User: One glutamate on a strand of my target, an IS200/IS605 family transposase, takes hydrogen bonds from four consecutive residues of my starting nanobody.

Target: MEYEHKNHSKFLLMYHVIFVCKYRKKILEPLNAELKQTIHDIEKESDFEILEMETDKDHIHMLIKSEPKVSVVSIVRKLKQETTNRLWKSQGNYLKRYYWGEKTLWSDGYFASTIGNVSKEIAEAYIRNQG

Nanobody: QVQLQESGGGLVQAGGSLRLSCAASGTDVSFSVMGWYRQAPGKERELVASIFTRGSTYYADSVKGRFTISRDNAKNTVYLQMNSLKPEDTAVYYCAVIPIPRGLDSAIGDYWGQGTQVTVSS

In silico complex, binder last:
């Protein structure tokens, strides 16, 4: 780990973060514009910054910048919870076609990698959270 | 296994151009996020440019407008075109790949090349 959490409030980390749709359903194309806008709306209320993001049919990849005091786990939880909640409110009839027994969107796991530094803890958290 | 081989570094005068190449094997660049990073002596490694699977790009402010990342899926190769080079661009440049997870057996983390030296003389 090249970055240290000491008396350095200006120290920033960058993460490549990937969410995959629950059951790897290829559902994001019709949702793309709204999902990206939703993530930008969440960003405005958050202590992290989305530098770039791209969806494909069954996943979203984000480049995220934050201070070290903001854990990647908390960023992921907020993004997953808030995107699921907001998209189900606006697109519930569409999502119900794919997830009719539950209000879900994302698989339980995520991938995250610090740029230039792959934390063993982050990689192990990804393995433990796949589900 | 994922292997990355950088090439195209060297010595160049300020204002000049170089094109870095990163040939990948063991992963498909069309299903990976590819990036170029650099590390100057005594400095932290920094992201220079990234290209996402569907072609979205990110550039560091220090290189925006001068550098262009691209890929050739047929050759499984990623490029960094570096124009209007400055002495402060002097660094070892590393190619990195982050494969998109394709299941439980997908690679976790990122993979790096050995680096190629770029030296810009004044």
């Amino acid at each position: 780990m090249e970055y240290e959490h000491k008396n350095h409030s200006k120290f920033l980390l960058m993460y490549h973060v990937i969410f995959v749709c629950k059951y790897r359903k290829k559902i994001l194309e019709p949702l793309n514009a709204e999902l990206k806008q939703t993530i930008h709306d969440i960003e405005k209320e958050s202590d992290f910054e989305i530098l770039e993001m791209e969806t494909d049919k069954d996943h979203i990849h984000m480049l995220i910048k934050s201070e070290p005091k903001v854990s990647v786990v908390s960023i992921v939880r907020k993004l997953k919870q808030e995107t699921t909640n907001r998209l189900w409110k606006s697109q519930g009839n569409y999502l119900k076609r794919y997830y009719w027994g539950e209000k879900t969107l994302w698989s339980d796991g995520y991938f995250a990698s610090t740029i230039g530094n792959v934390s063993k803890e982050i990689a192990e958290a990804y393995i433990r959270n796949q589900g | 296994q994922v292997q990355l081989q950088e090439s195209g570094g060297g010595l160049v005068q300020a204002g000049g151009s170089l094109r870095l190449s990163c040939a990948a094997s063991g992963t498909d660049v069309s299903f990976s996020v590819m990036g170029w990073y650099r590390q100057a002596p005594g400095k932290e490694r920094e992201l220079v440019a990234s290209i996402f699977t569907r072609g979205s790009t990110y550039y560091a402010d220090s290189v925006k407008g001068r550098f262009t990342i691209s890929r050739d899926n047929a050759k499984n190769t990623v490029y960094l075109q570096m124009n209007s080079l400055k002495p402060e661009d002097t660094a070892v440049y590393y190619c990195a790949v982050i494969p998109i997870p394709r299941g439980l057996d997908s690679a976790i983390g990122d993979y790096w090349g050995q680096g190629t030296q770029v030296t810009v003389s004044s």

Expert: That is the target's Glu54, held by the binder's CDR2 residues 53 to 56, numbering sequentially along each chain. All structures and outcomes here come from computation, not from an assay. Each trial mutates the binder and is compared with the best design so far.

User: What do leucine in place of Ser50 and phenylalanine in place of Asp110 do to binding?

Expert: They are predicted to impair it, so neither stays. Ser50 in CDR2 grazes the target's His16, while Asp110 in CDR3 hydrogen-bonds to its Ser113 and lies against its Val118. Phenylalanine cannot make that side-chain bond, a possible cause, but the variant has no reliable pose.

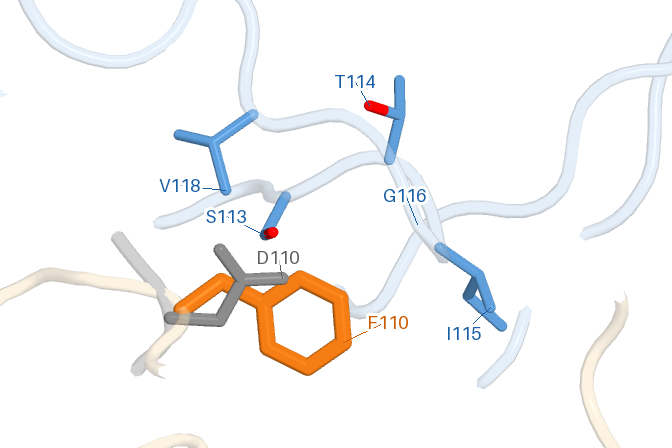
Phenylalanine in place of Asp110, overlaid on the earlier pose near Ser113 and Val118, with the old side chain gray, the new orange and target residues blue. These views use one predicted model apiece and draw its polar contacts as dashes; the description keeps to bonds found in a majority of the models.

User: Could serine in place of Arg54, with aspartate in place of Arg102, boost affinity?

Expert: No, predicted binding falls sharply, and the pose is uncertain. Arg54 rests against the target's Glu54 and Asp56, so serine probably sacrifices a charge match. Position 102 in CDR3 skims the target's Arg24 and could also contribute.

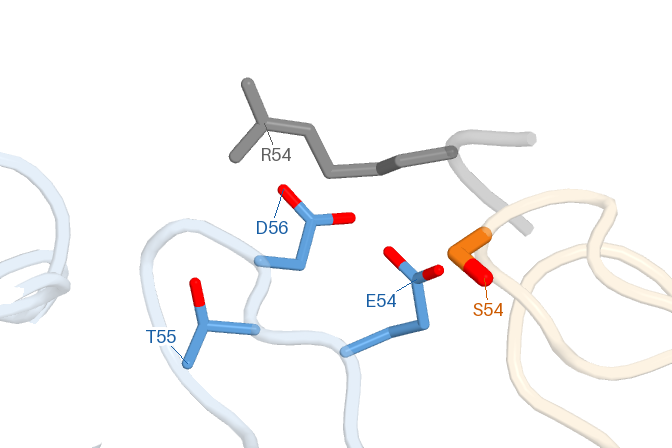
Serine in place of Arg54, beside the target's Glu54 and Asp56.

User: Are serine in place of Arg102 and glutamine in place of Asp110 worth synthesizing?

Expert: Likely yes: predicted binding improves, making this the best design so far. Gln110 keeps the bond to the target's Ser113 but leaves Val118, and Ser102 still skims Arg24. The pose shifts, taking the binder's Ile100 off the target's Ile18. These contacts don't explain the gain.

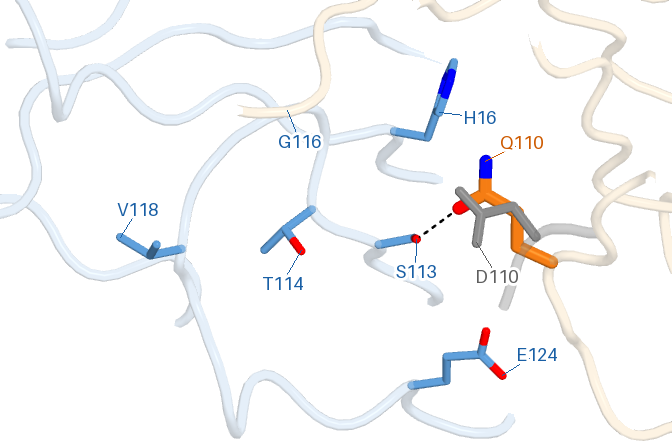
Glutamine in place of Asp110, with the target's Ser113 and Val118.

User: Explain the effect of isoleucine in place of Thr57 and asparagine in place of Ile108.

Expert: Modelled binding weakens. Position 57 in CDR2 brushes the target's Glu52 either way. Ile108 in CDR3 now sits against the target's Phe111, whereas asparagine finds no lasting partner. That loss may outweigh a new contact between the binder's Pro101 and the target's Ile18.

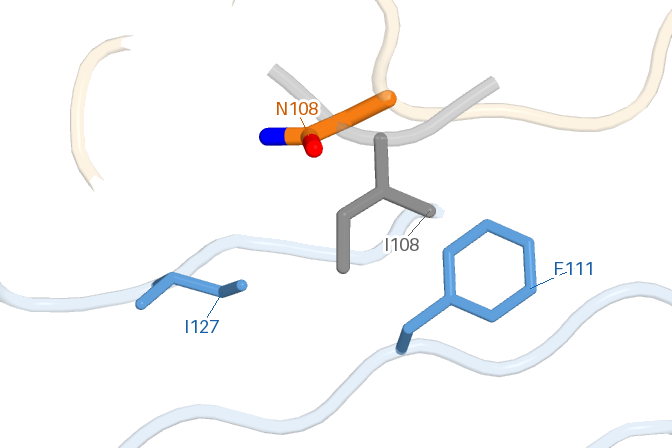
Asparagine in place of Ile108, with the target's Phe111 and Ile127.

User: Could lysine in place of Phe52 and tyrosine in place of Thr57 strengthen binding?

Expert: No, it is expected to be much weaker, with no trustworthy pose. Phe52 in CDR2 covers the target's Glu52, Met53, Glu54 and His61. Lysine might seem suited to the glutamates, but it probably cannot replace that broad ring surface. Tyrosine's added bulk may also matter.

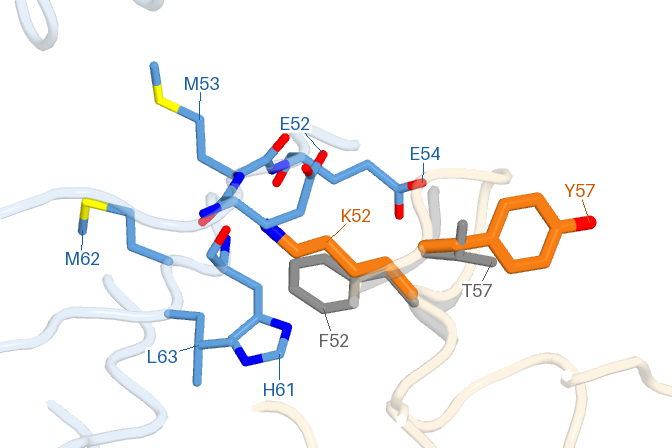
Lysine in place of Phe52 and tyrosine in place of Thr57, overlaid on the earlier pose by the target's Glu52, Glu54 and His61.

User: Should I make methionine in place of Gly55 with aspartate in place of Ile108?

Expert: No, it is predicted to bind far worse, without settling into a pose. Gly55 bonds to the target's Glu54 through its backbone, and a side chain could strain that turn. Aspartate also brings a charge to the target's nonpolar Phe111.

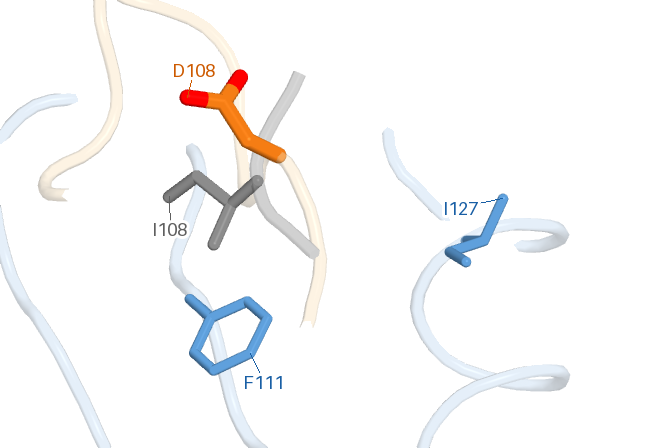
Aspartate in place of Ile108, with the target's Phe111 and Ile127.

User: How do asparagine in place of Thr57 and tyrosine in place of Ile98 affect binding?

Expert: They greatly impair it in the prediction, leaving the placement unclear. Thr57 has little contact to lose, but Ile98 in CDR3 fits against the target's His16 and Phe111, where tyrosine may be too large.

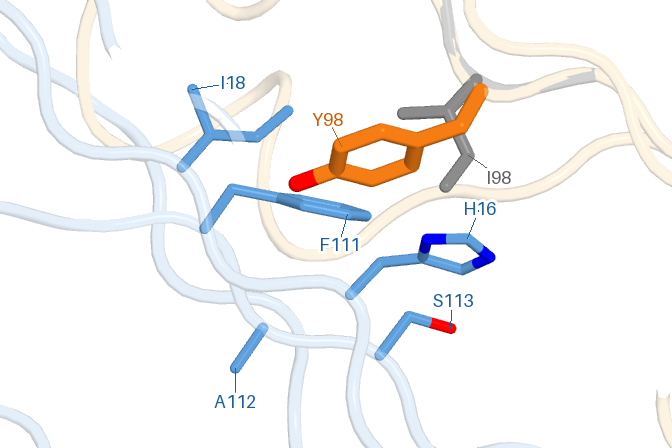
Tyrosine in place of Ile98, overlaid on the earlier pose near the target's His16 and Phe111.

User: Could serine in place of Thr53 and asparagine in place of Arg54 raise affinity?

Expert: No, computed binding drops steeply, and no dependable pose emerges. Thr53 bonds to the target's Glu54 through backbone and side chain, which serine could also do. Arg54 now forms a salt bridge with the target's Asp56, which neutral asparagine cannot, making it the likelier cause.

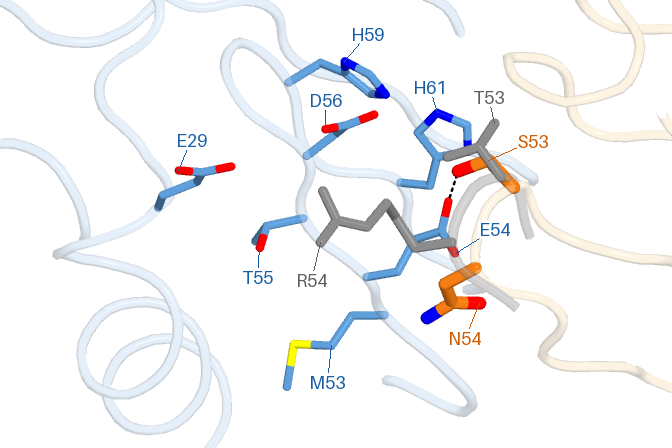
Asparagine in place of Arg54 and serine in place of Thr53, near the target's Glu54 and Asp56.

User: Is leucine in place of Asp105, with valine in place of Ile108, worth making?

Expert: No, the prediction is far weaker binding and an unresolved pose. Asp105 in CDR3 only grazes the target's Arg128, and valine merely shortens the side chain facing its Phe111. The contacts offer little explanation for so large a drop.

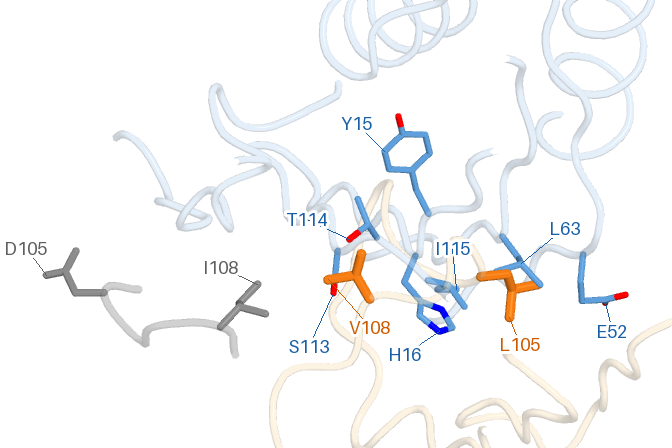
Valine in place of Ile108 and leucine in place of Asp105, overlaid on the earlier pose, with the target's His16, Leu63 and Ser113.

User: What about glycine in place of Ser106 and threonine in place of Ile108?

Expert: They enhance predicted binding and join the best design so far. Thr108 keeps the contact with the target's Phe111. Ser106 brushes the target's Ile127, whereas glycine lightly meets its Val20, Ser107, Tyr110 and Phe111. The binder's Pro101 gains contact with the target's Ile18 and Val20, suggesting that CDR3 settles more snugly.

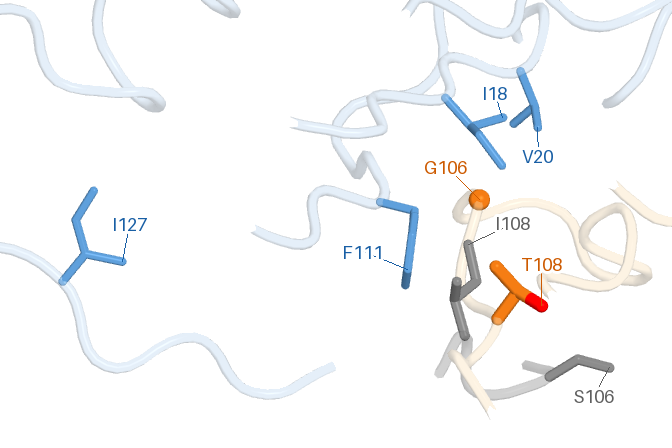
Threonine in place of Ile108 and glycine in place of Ser106, with the target's Ile18, Val20 and Phe111.

User: Could alanine in place of Ile98 and serine in place of Thr108 tighten binding?

Expert: No, it is predicted to loosen greatly, with no convincing pose. Both original residues touch the target's Phe111, and Ile98 also meets its His16. Trimming both probably leaves those rings poorly covered.

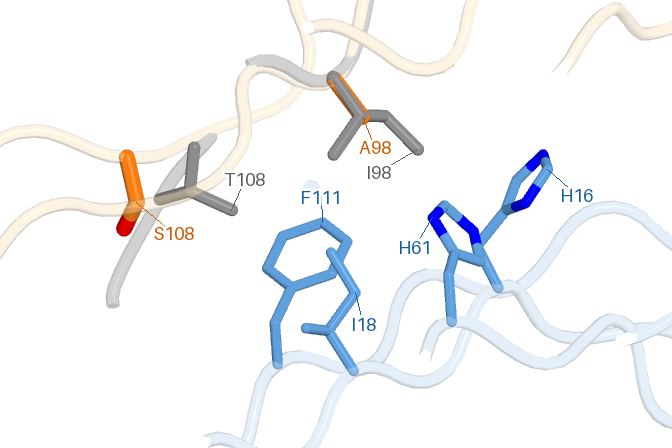
Alanine in place of Ile98 and serine in place of Thr108, overlaid on the earlier pose by the target's His16 and Phe111.

User: Do alanine in place of Ser50 and threonine in place of Tyr58 merit synthesis?

Expert: No, modelled binding is much worse and the pose doubtful. Ser50 contributes little contact, but Tyr58 in CDR2 lies against the target's Leu51 and Leu63. Threonine is probably too short to cover that hydrophobic patch.

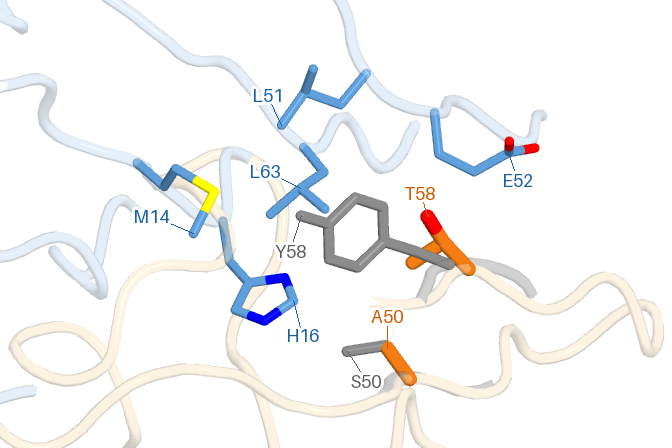
Threonine in place of Tyr58 and alanine in place of Ser50, overlaid on the earlier pose near the target's Leu51 and Leu63.

User: Explain what serine in place of Thr53 and tyrosine in place of Gln110 do.

Expert: They severely impair predicted binding. Ser53 keeps both bonds to the target's Glu54, but Tyr110 leans on the target's Ser113 without bonding. The binder's Gly103, Leu104 and Thr108 lose their holds on the target's Arg24, Tyr23 and Phe111, respectively, so the ring may displace CDR3.

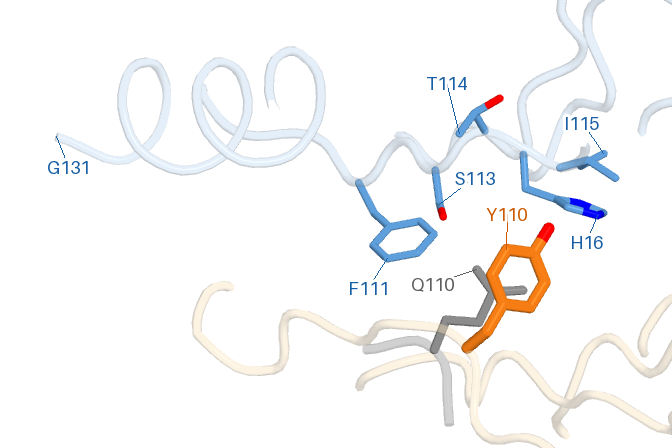
Tyrosine in place of Gln110, with the target's Phe111 and Ser113.

User: Could serine in place of Met34 and proline in place of Leu104 boost affinity?

Expert: Yes, predicted binding rises, and both enter the best design so far. Position 34 in CDR1 makes no steady contact either way. Leu104 rests on the target's Tyr23 and Arg24, while proline instead makes a backbone hydrogen bond to its Ser107. Proline may stiffen CDR3 helpfully, though neither mutation is tested alone.

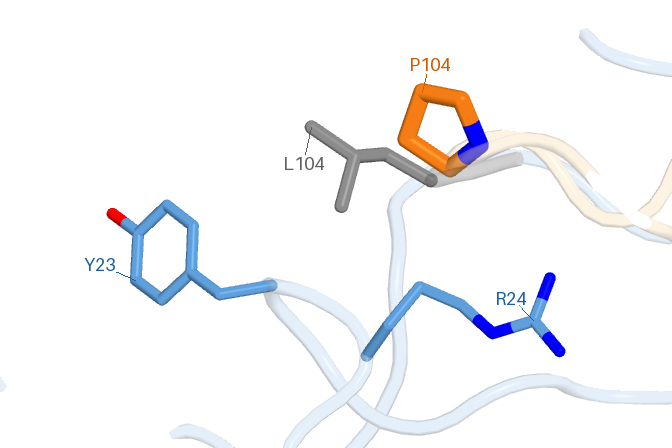
Proline in place of Leu104, with the target's Tyr23 and Arg24.

User: Would leucine in place of Phe52 and tyrosine in place of Thr53 be worth making?

Expert: No, they are expected to bind far worse, with no clear pose. Leucine offers less surface to the target's Glu52, Glu54 and His61, and tyrosine's hydroxyl probably sits too far out to replace threonine's bond to Glu54.

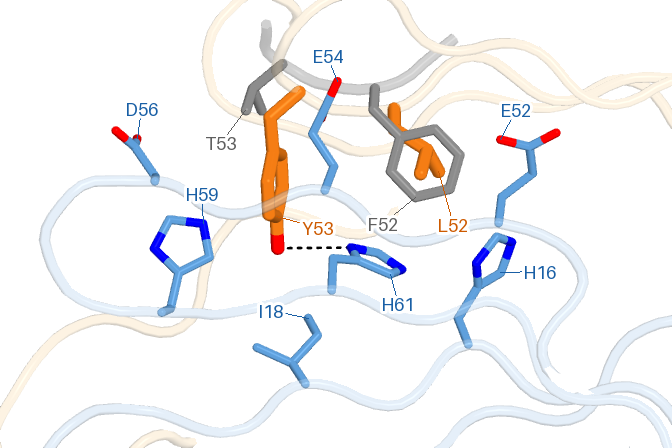
Leucine in place of Phe52 and tyrosine in place of Thr53, with the target's Glu52, Glu54 and His61.

User: What happens with valine in place of Ser102 and asparagine in place of Asp105?

Expert: Computed binding falls heavily. Position 102 still skims the target's Arg24. Asp105 now makes a backbone-to-backbone bond with the target's Tyr110, whereas asparagine only brushes its Asn129. Since asparagine has the same backbone, the loop has probably moved.

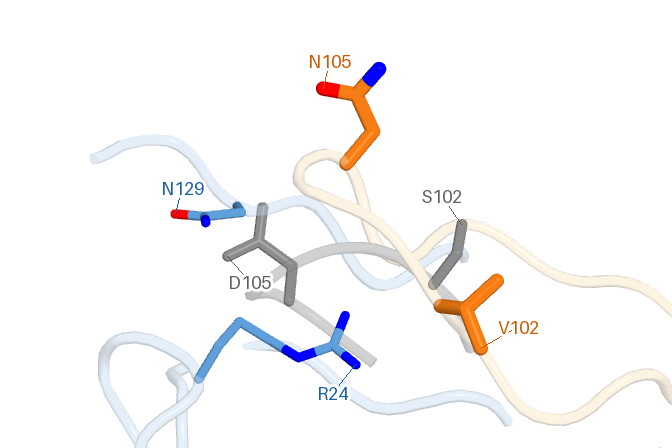
Asparagine in place of Asp105 and valine in place of Ser102, with the earlier binder overlaid on the new pose near the target's Arg24 and Asn129.

User: Which design is best overall, and what does this target want?

Expert: The best carries Ser34, Ser102, Pro104, Gly106, Thr108 and Gln110. It is predicted to bind far better than the start, with a confidently modelled interface.

Final nanobody: QVQLQESGGGLVQAGGSLRLSCAASGTDVSFSVSGWYRQAPGKERELVASIFTRGSTYYADSVKGRFTISRDNAKNTVYLQMNSLKPEDTAVYYCAVIPIPSGPDGATGQYWGQGTQVTVSS

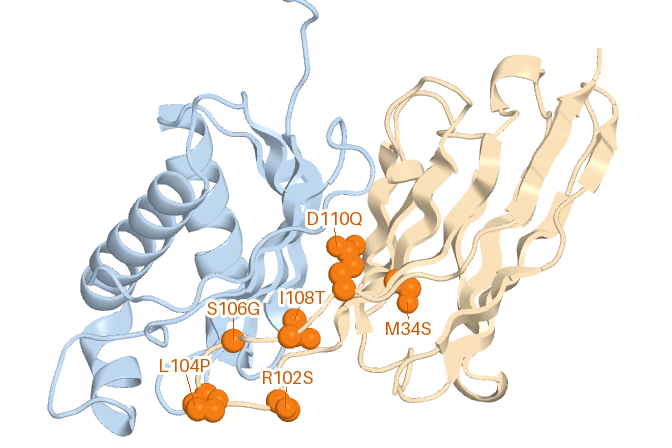
The final complex, with the target pale blue, the binder pale orange and side chains that differ from the start as orange spheres.

In CDR2, the predictions favor keeping Thr53, Gly55 and Ser56 bonded to the target's Glu54, positive Arg54 beside its Asp56, and aromatic Phe52 and Tyr58 over its His61 and leucines. The binder's Tyr37 and Leu47, never varied, cover the target's Ile115.

In CDR3, they favor medium-sized, hydrophobic Ile98 and Thr108 against the target's Phe111, and a polar glutamine at 110 bonding to its Ser113. Between them, they favor a loop with small Ser102 and Gly106 that lays Pro101 on the target's Ile18 and Val20 and makes backbone bonds to its Arg24, Ser107 and Tyr110.

They disfavor rings at binder position 110, a much larger or smaller residue at 98, replacing Asp105, and losing the CDR2 aromatics or arginine. Because every trial pairs two mutations, each of these preferences remains an inference.